User: I'm looking at a designed 84-residue minibinder against isochorismatase domain-containing protein 1, a bacterial protein, or possibly one domain of it.
The target's sequence is MIGRDTTTLVVVDVQEGFRSYDTFDEVARQCGRLVEGARILEVPAIATEQYPKGLKHTAPEVGLDGEPVVEKTVFSAVRADGFDVTTPQALVCGIEAHVCVAQTVLDLLDRGVEVQVAVDATGSRHAVDKEVGLRRLERAGATLTTVEAALLELCERAGTPEFKAVQKVIL
The starting binder is DFDEFLEIAAEYEQLLDENDDDVDESFADYYVRLVREGRGSRRARAALEAGNANSLAASAAFYYFILRALGYDFHHHHHHHHHH

This is the structural model for those sequences.
């Protein structure tokens, strides 16, 4: 299970340049729920942007507000200059499930990081690429989860102020 | 047809350079706009006429993203080494 004190949220390439993808709006909205929930729970978050000169910046729905953003021109975020996950666990979301997300997850797993992927906050241009990509990641040792499941897992307890705040994000 | 895509990408990179990267329009939107203006392949223009602008934009975004990540030099069309 992932914990508040041991997890980093990684938001991969949810950029305006990909807005035309059929699932983009939903993926961006779900990534925004993760970012807001992580902020409430004081879980560190980091985002990446692939070549933002041409693909532009992280969509406003993601709601970044001071979280670090790493620009990259490589597929795996782990290989990008300035990217660092020092926690033993990572929660990963973003675009594309079978490209940058997949290679980031595989590199994190190779470094001994425990990885969960929020499947409702990931996307690919084609549904089959997402489906096969996520299956590959699960076989490689990642845990597939959802935004709601991940945020409730990080909360641990009901009846707390943070649970009430997270509950509003989930709804 | 792909040569026209690469030419449009090179023009967009030049636009970025000329404006110190201060260009609000993404490559995908730029590409679709130029196809509406008569650039691009017959297939690309037909896709717009059929109402598939989002599909065209999505393909453009993907291929642009892939080529940049693999280190393709879009300025290749303006230099001798593009004939390599």
């Amino acid at each position: 299970m992932i914990g508040r004190d041991t997890t980093t949220l990684v938001v991969v390439d949810v950029q305006e340049g990909f807005r035309s993808y059929d699932t983009f709006d939903e993926v961006a909205r779900q990534c925004g729920r993760l970012v807001e929930g992580a902020r409430i729970l004081e879980v560190p978050a980091i985002a990446t942007e692939q070549y933002p000169k041409g693909l532009k910046h992280t969509a406003p729905e993601v709601g970044l507000d001071g979280e670090p953003v790493v620009e990259k021109t490589v597929f795996s975020a782990v290989r990008a200059d300035g990217f660092d996950v020092t926690t033993p666990q990572a929660l990963v979301c973003g675009i594309e499930a079978h490209v940058c997300v997949a290679q980031t997850v595989l590199d994190l797993l190779d470094r001994g990081v425990e990885v969960q992927v929020a499947v409702d906050a990931t996307g690919s241009r084609h549904a089959v690429d997402k489906e096969v990509g996520l299956r590959r990641l699960e076989r490689a040792g990642a845990t597939l989860t959802t935004v709601e499941a991940a945020l409730l897992e990080l909360c641990e307890r009901a009846g707390t102020p943070e649970f009430k705040a997270v509950q509003k994000v989930i709804l | 047809d792909f040569d026209e895509f690469l030419e449009i990408a090179a023009e967009y990179e030049q636009l970025l350079d000329e404006n110190d990267d201060d260009v609000d329009e993404s490559f995908a939107d730029y590409y679709v706009r130029l196809v509406r203006e008569g650039r691009g392949s017959r297939r690309a223009r037909a896709a717009l006429e059929a109402g598939n602008a989002n599909s065209l934009a999505a393909s453009a975004a993907f291929y642009y993203f892939i080529l940049r990540a693999l280190g393709y030099d879009f300025h290749h069309h303006h230099h001798h080494h593009h004939h390599h």
How does the starting design sit?

Expert: First, a caution: every structure and every verdict on binding here is computed, and nothing has been measured. In the model, two parts of the binder touch the target. Helix 1 and the loop after it cover a lysine-rich patch: the binder's Tyr12 packs on the target's Gly54 and hydrogen-bonds to Lys56, Leu16 packs on Lys53, and Asp21 forms a salt bridge with Lys53. Helix 4 lies over a greasier area. Its Phe65 is buried among the target's Phe18, Leu55, Phe75, Val99 and Cys100, Tyr64 packs on Tyr51, Gly54 and Leu55, and Phe62 lies against Glu96 and Arg125. This design is the first reference.

User: Start with Ala57Leu, on helix 4. Is its effect on predicted affinity positive, negative, or null?

Expert: Negative, so the reference stays. Ala57 only grazes the target's Ser20, while Leu57 packs on it. In exchange, neighbouring Ala58 loses its own packing on Ser20. The larger side chain probably crowds a spot that Ala58 already fills well.

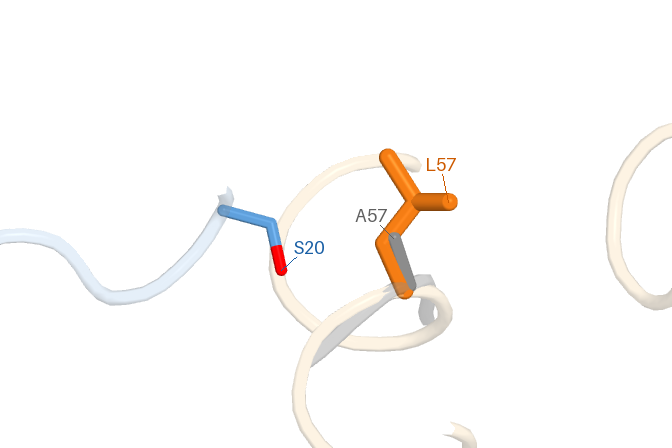
Close-up of Ala57Leu, with the old side chain in gray, the new one in orange and the target's Ser20 in blue. In every panel, a dashed line is a polar contact in that particular model; only those that persist from model to model count as bonds in the text.

User: If I introduce Phe65His and Ala69Pro together on helix 4, does predicted binding go down?

Expert: Yes, it drops a long way, and the reference stays. Phe65 fills the greasy pocket and Ala69 packs on the target's Phe75. With both changed, the model no longer settles on a credible placement. Histidine is more polar than phenylalanine and proline tends to break helices, so either could be responsible; the pair doesn't say which.

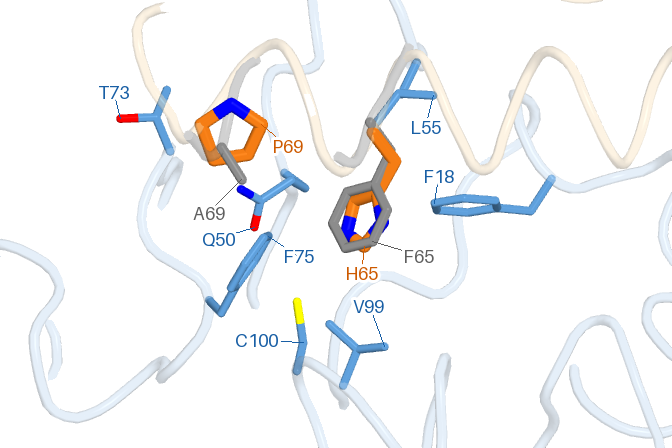
Close-up of Phe65His and Ala69Pro near the target's Phe18, Leu55, Phe75, Val99 and Cys100.

User: A basic question: what does Tyr12Lys with Asp21Glu do to predicted affinity?

Expert: It reduces it greatly, and the reference stays. Tyr12 touches Gly54 and Lys56, and Asp21 pairs with Lys53. After the round, no dependable binding pose remains. Glutamate keeps the negative charge, whereas Lys12 puts a positive charge beside the target's lysines, so repulsion is a reasonable suspicion. The two changes aren't tested apart.

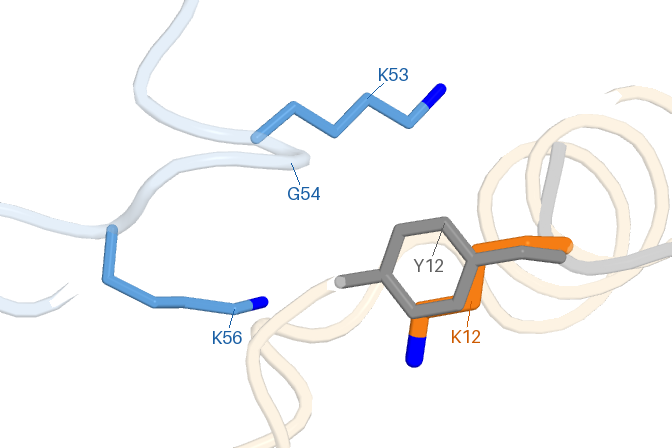
Close-up of Tyr12Lys near the target's Lys53, Gly54 and Lys56.

User: Which direction does predicted binding move with Phe62Met, on helix 4?

Expert: Downward, so the reference stays. Phe62 packs on the target's Glu96 and Arg125; Met62 keeps only Arg125. Further along the helix, Leu70 also loses its packing on Phe75. The likely reason is that methionine lacks the flat aromatic ring that covers both residues.

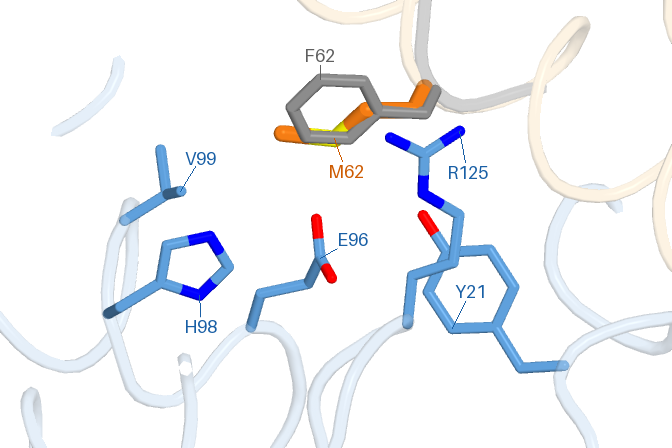
Close-up of Phe62Met near the target's Glu96, His98 and Arg125.

User: Classify the predicted effect of Ala58Pro plus Phe62Val: enhancing, neutral, or detrimental?

Expert: Detrimental, and strongly so; the reference stays. Ala58 packs on the target's Ser20, Tyr21 and Arg125, and its backbone hydrogen-bonds to Ser20. The altered binder can't be placed with any certainty. Proline within a helix is a likely culprit, but valine also removes the ring at 62, and the blame can't be divided.

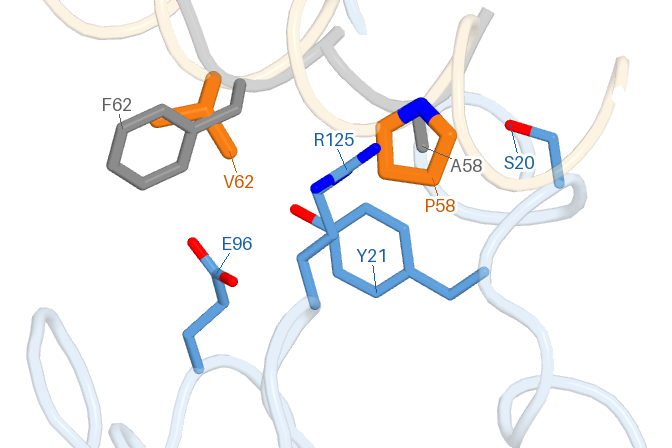
Close-up of Ala58Pro and Phe62Val near the target's Ser20, Tyr21, Glu96 and Arg125.

User: Ala61Ile, also on helix 4: is the predicted effect positive, negative, or null?

Expert: Negative, by a large margin, and the reference stays. Ala61 packs on the target's Phe18. With isoleucine there, the predicted complex loses its definition. This is a single change, so the effect belongs to position 61, where the space probably suits only a small side chain.

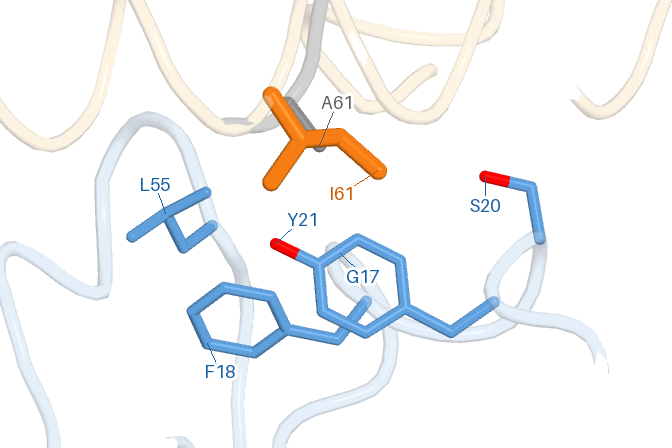
Close-up of Ala61Ile near the target's Phe18, Ser20, Tyr21 and Leu55.

User: If I introduce Asn54Tyr alongside Ala61Ile, does predicted binding go down?

Expert: Yes, far down, and the reference stays. Asn54, at the start of helix 4, merely brushes Ser20. Again the model offers no trustworthy arrangement. Ala61Ile alone is already predicted to be this harmful, so the round reveals little about tyrosine at 54.

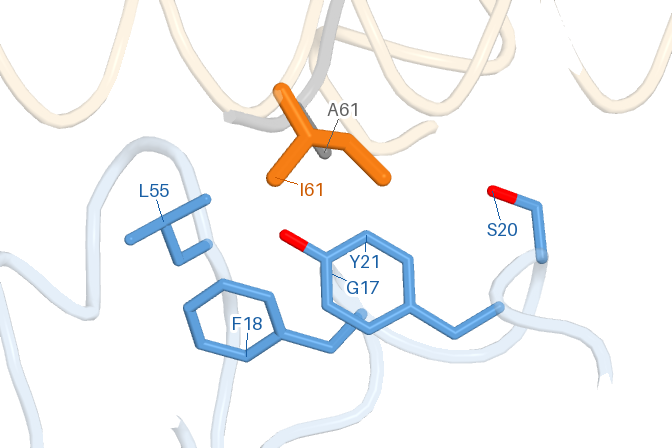
Close-up of Ala61Ile, from the round pairing it with Asn54Tyr, near the target's Phe18, Ser20 and Tyr21.

User: What does Ala58Trp with Ile66Val do to predicted affinity?

Expert: It lowers it sharply, so the reference stays. Ala58 sits tightly against Ser20, Tyr21 and Arg125, and Ile66 packs on Phe75. Neither new contact can be read, because the pose is unreliable. Tryptophan is much bulkier than alanine and may not fit, while valine is a mild trim, but this round doesn't separate them.

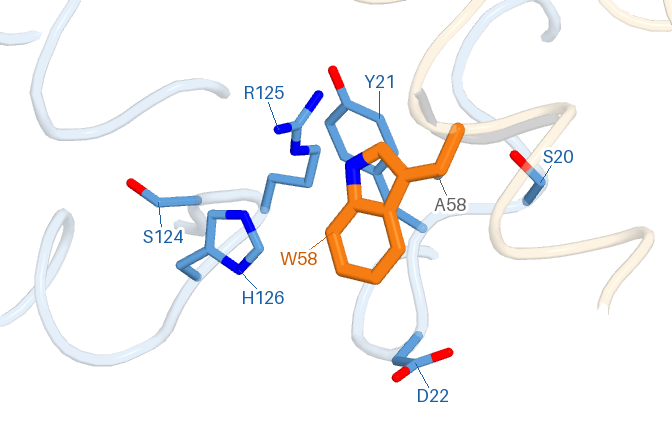
Close-up of Ala58Trp near the target's Ser20, Tyr21, Asp22 and Arg125.

User: Which direction does predicted binding move with Asn54Arg?

Expert: Upward, and Asn54Arg joins the reference. Where Asn54 hardly met Ser20, Arg54 packs on it, hydrogen-bonds to the backbone of Arg19, Ser20 and Tyr21, and forms a salt bridge with Asp22. Ala61 loses its packing on Phe18, evidently a tolerable cost. A long, positively charged side chain plausibly suits this loop because it can reach the acid.

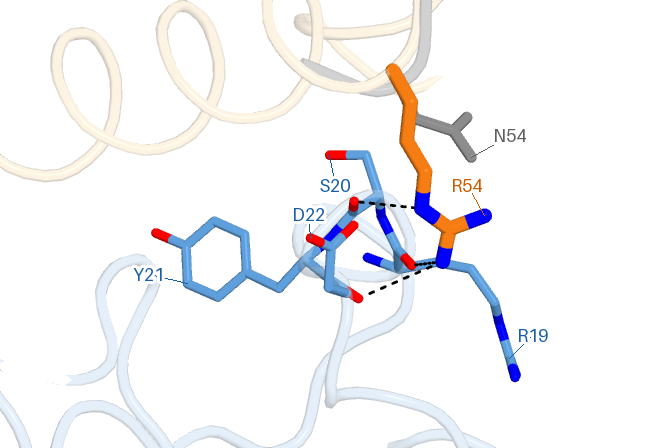
Close-up of Asn54Arg near the target's Arg19, Ser20, Tyr21 and Asp22.

User: Classify the predicted effect of Asp17His, on helix 1: enhancing, neutral, or detrimental?

Expert: Neutral, so the reference stays. Neither Asp17 nor His17 holds a steady contact with the target, which fits the flat result.

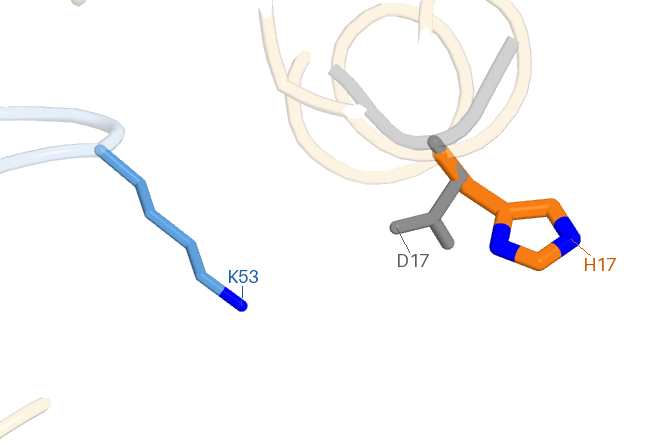
Close-up of Asp17His, with the target's Lys53 drawn.

User: Ala28Ser, on helix 2, with Ala58Val: is the predicted effect positive, negative, or null?

Expert: Negative, and the reference stays. Ser28 grazes Gly17 just as Ala28 does, and Val58 keeps all of Ala58's contacts. The losses are nearby: Arg54 drops its hydrogen bond to the backbone of Arg19, and Ser59 drops its bond to Arg125. Valine's extra bulk may nudge these neighbours, though the pair leaves that unproven.

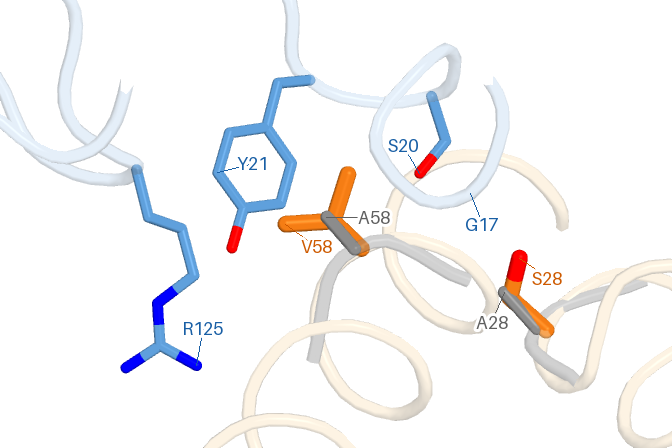
Close-up of Ala58Val and Ala28Ser near the target's Gly17, Ser20, Tyr21 and Arg125.

User: If I introduce Arg68Ile and Ala69Gly, late in helix 4, does predicted binding go down?

Expert: No, it rises by a large step, and both changes join the reference. Arg68 packs on the target's Tyr51; Ile68 packs there and on Thr73 as well. Gly69 gives up Ala69's firm packing on Phe75 for light touches. A greasy side chain probably suits the Tyr51 surface better than a charged one, but the pair doesn't show how much each change contributes.

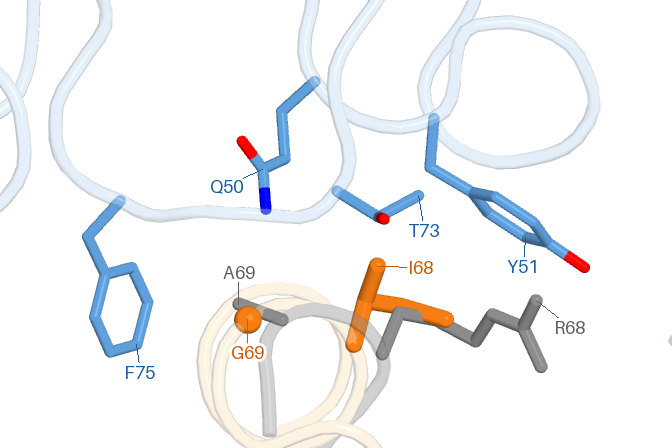
Close-up of Arg68Ile and Ala69Gly near the target's Gln50, Tyr51, Thr73 and Phe75.

User: What does Ile66Asn do to predicted affinity?

Expert: It reduces it, and the reference stays. Ile66 packs on the target's Phe75, whereas Asn66 makes only glancing contact with Phe75 and Val99. A polar side chain is likely a poor match for those greasy neighbours.

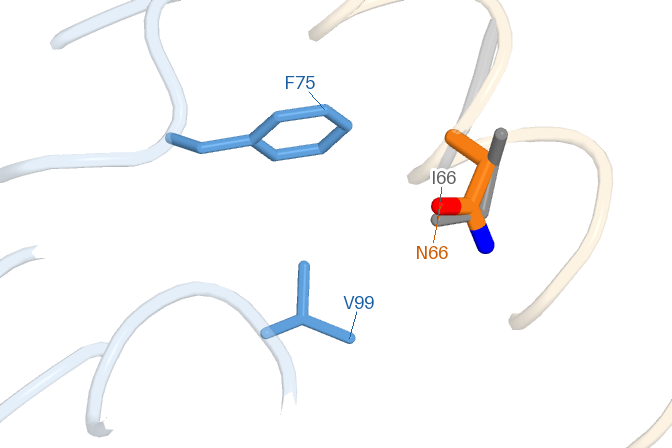
Close-up of Ile66Asn near the target's Phe75 and Val99.

User: Which direction does predicted binding move with Phe62Tyr plus Phe65Met?

Expert: Upward, and both changes join the reference. Tyr62 keeps the packing on Glu96 and Arg125 and adds a hydrogen bond to His98. Met65 still packs on Phe18, Leu55 and Phe75, gains Glu96, and gives up Gln50, Val99 and Cys100. Ala61 regains its packing on Phe18. Tyrosine's added polar group offers one plausible reason, but the credit can't be split.

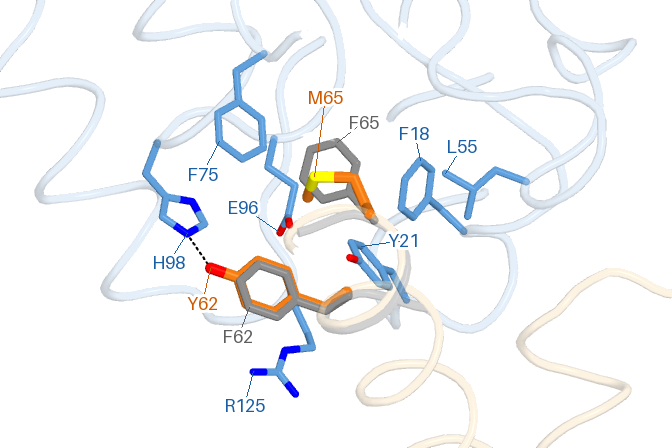
Close-up of Phe65Met and Phe62Tyr near the target's Phe18, Leu55, Phe75, Glu96, His98 and Arg125.

User: Classify the predicted effect of Ile66Val by itself: enhancing, neutral, or detrimental?

Expert: Neutral, so the reference stays. Ile66 now packs on Phe75 and Val99, while the shorter Val66 only skims Phe75. The thinner contact would suggest a loss that the prediction doesn't show; perhaps staying greasy is enough here.

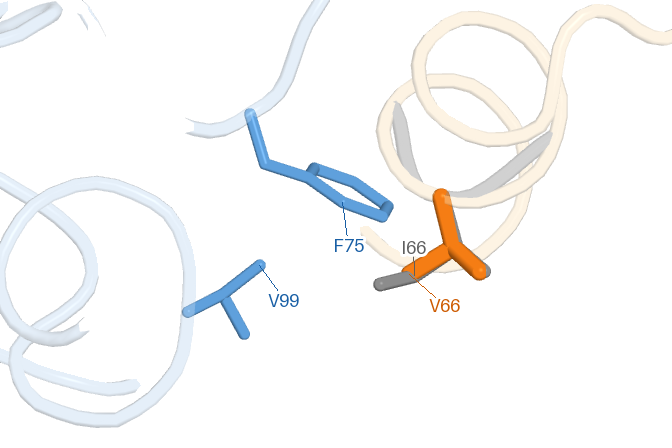
Close-up of Ile66Val near the target's Phe75 and Val99.

User: Leu16Tyr, on helix 1, with Tyr64Ile, on helix 4: is the predicted effect positive, negative, or null?

Expert: Negative, and the reference stays. Tyr16 still packs on Lys53, and Tyr12, Glu13 and Asp17 all gain polar contacts with that lysine, though Asp21 loses its packing there. Ile64 keeps Tyr51 and Leu55 but loses Gly54. The missing aromatic ring at 64 may outweigh the gains, but the contacts alone don't settle it.

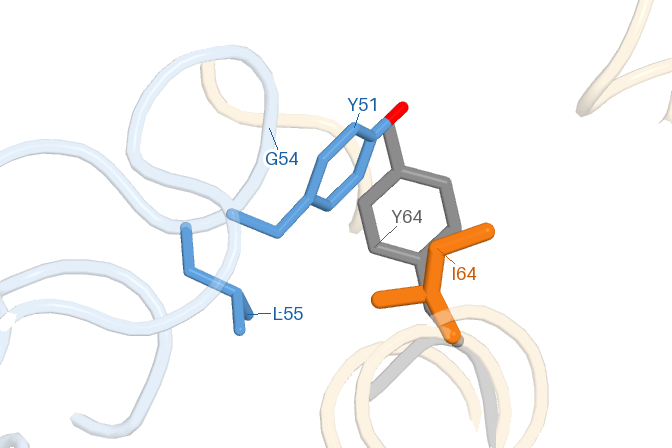
Close-up of Tyr64Ile near the target's Tyr51, Gly54 and Leu55.

User: Which design comes out best overall?

Expert: The current reference, which carries Asn54Arg, Phe62Tyr, Phe65Met, Arg68Ile and Ala69Gly. It is predicted to bind far better than the starting design, with a confidently modelled interface.
Its sequence is DFDEFLEIAAEYEQLLDENDDDVDESFADYYVRLVREGRGSRRARAALEAGNARSLAASAAYYYMILIGLGYDFHHHHHHHHHH

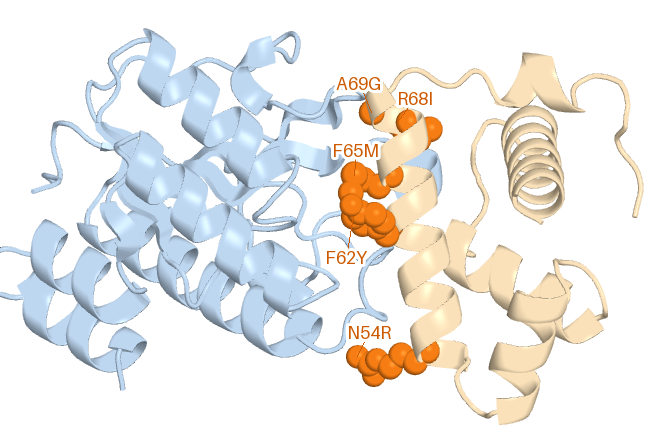
The whole complex, with the target in pale blue, the binder in pale orange and the side chains that differ from the start as orange spheres.

User: So what does this target want from a binder?

Expert: The predictions favor a helix that is greasy in its middle, polar at its edge and slim where it passes closest. Opposite the target's Phe18, Leu55, Phe75 and Val99, positions 65 and 66 call for greasy side chains: methionine is accepted at 65, isoleucine or valine at 66, and asparagine at 66 costs affinity. Position 62 seems to want an aromatic ring, since methionine alone does worse and tyrosine appears in an improved pair. Tyr64 looks worth keeping, and isoleucine looks good at 68, though both readings rest on paired changes.

At 54, arginine earns its place by itself, reaching the loop from Arg19 to Asp22. Position 61 should stay small, as isoleucine alone ruins the prediction. Position 58 probably should too: proline, tryptophan and valine all appear in losing pairs. Against Lys53 and Lys56, the model relies on Tyr12, Leu16 and the acidic Asp21, and adding positive charge there looks risky.

The predictions also warn against bulk at tight spots, proline within helix 4, and counting contacts as proof: Ala57Leu gains packing of its own and still loses ground.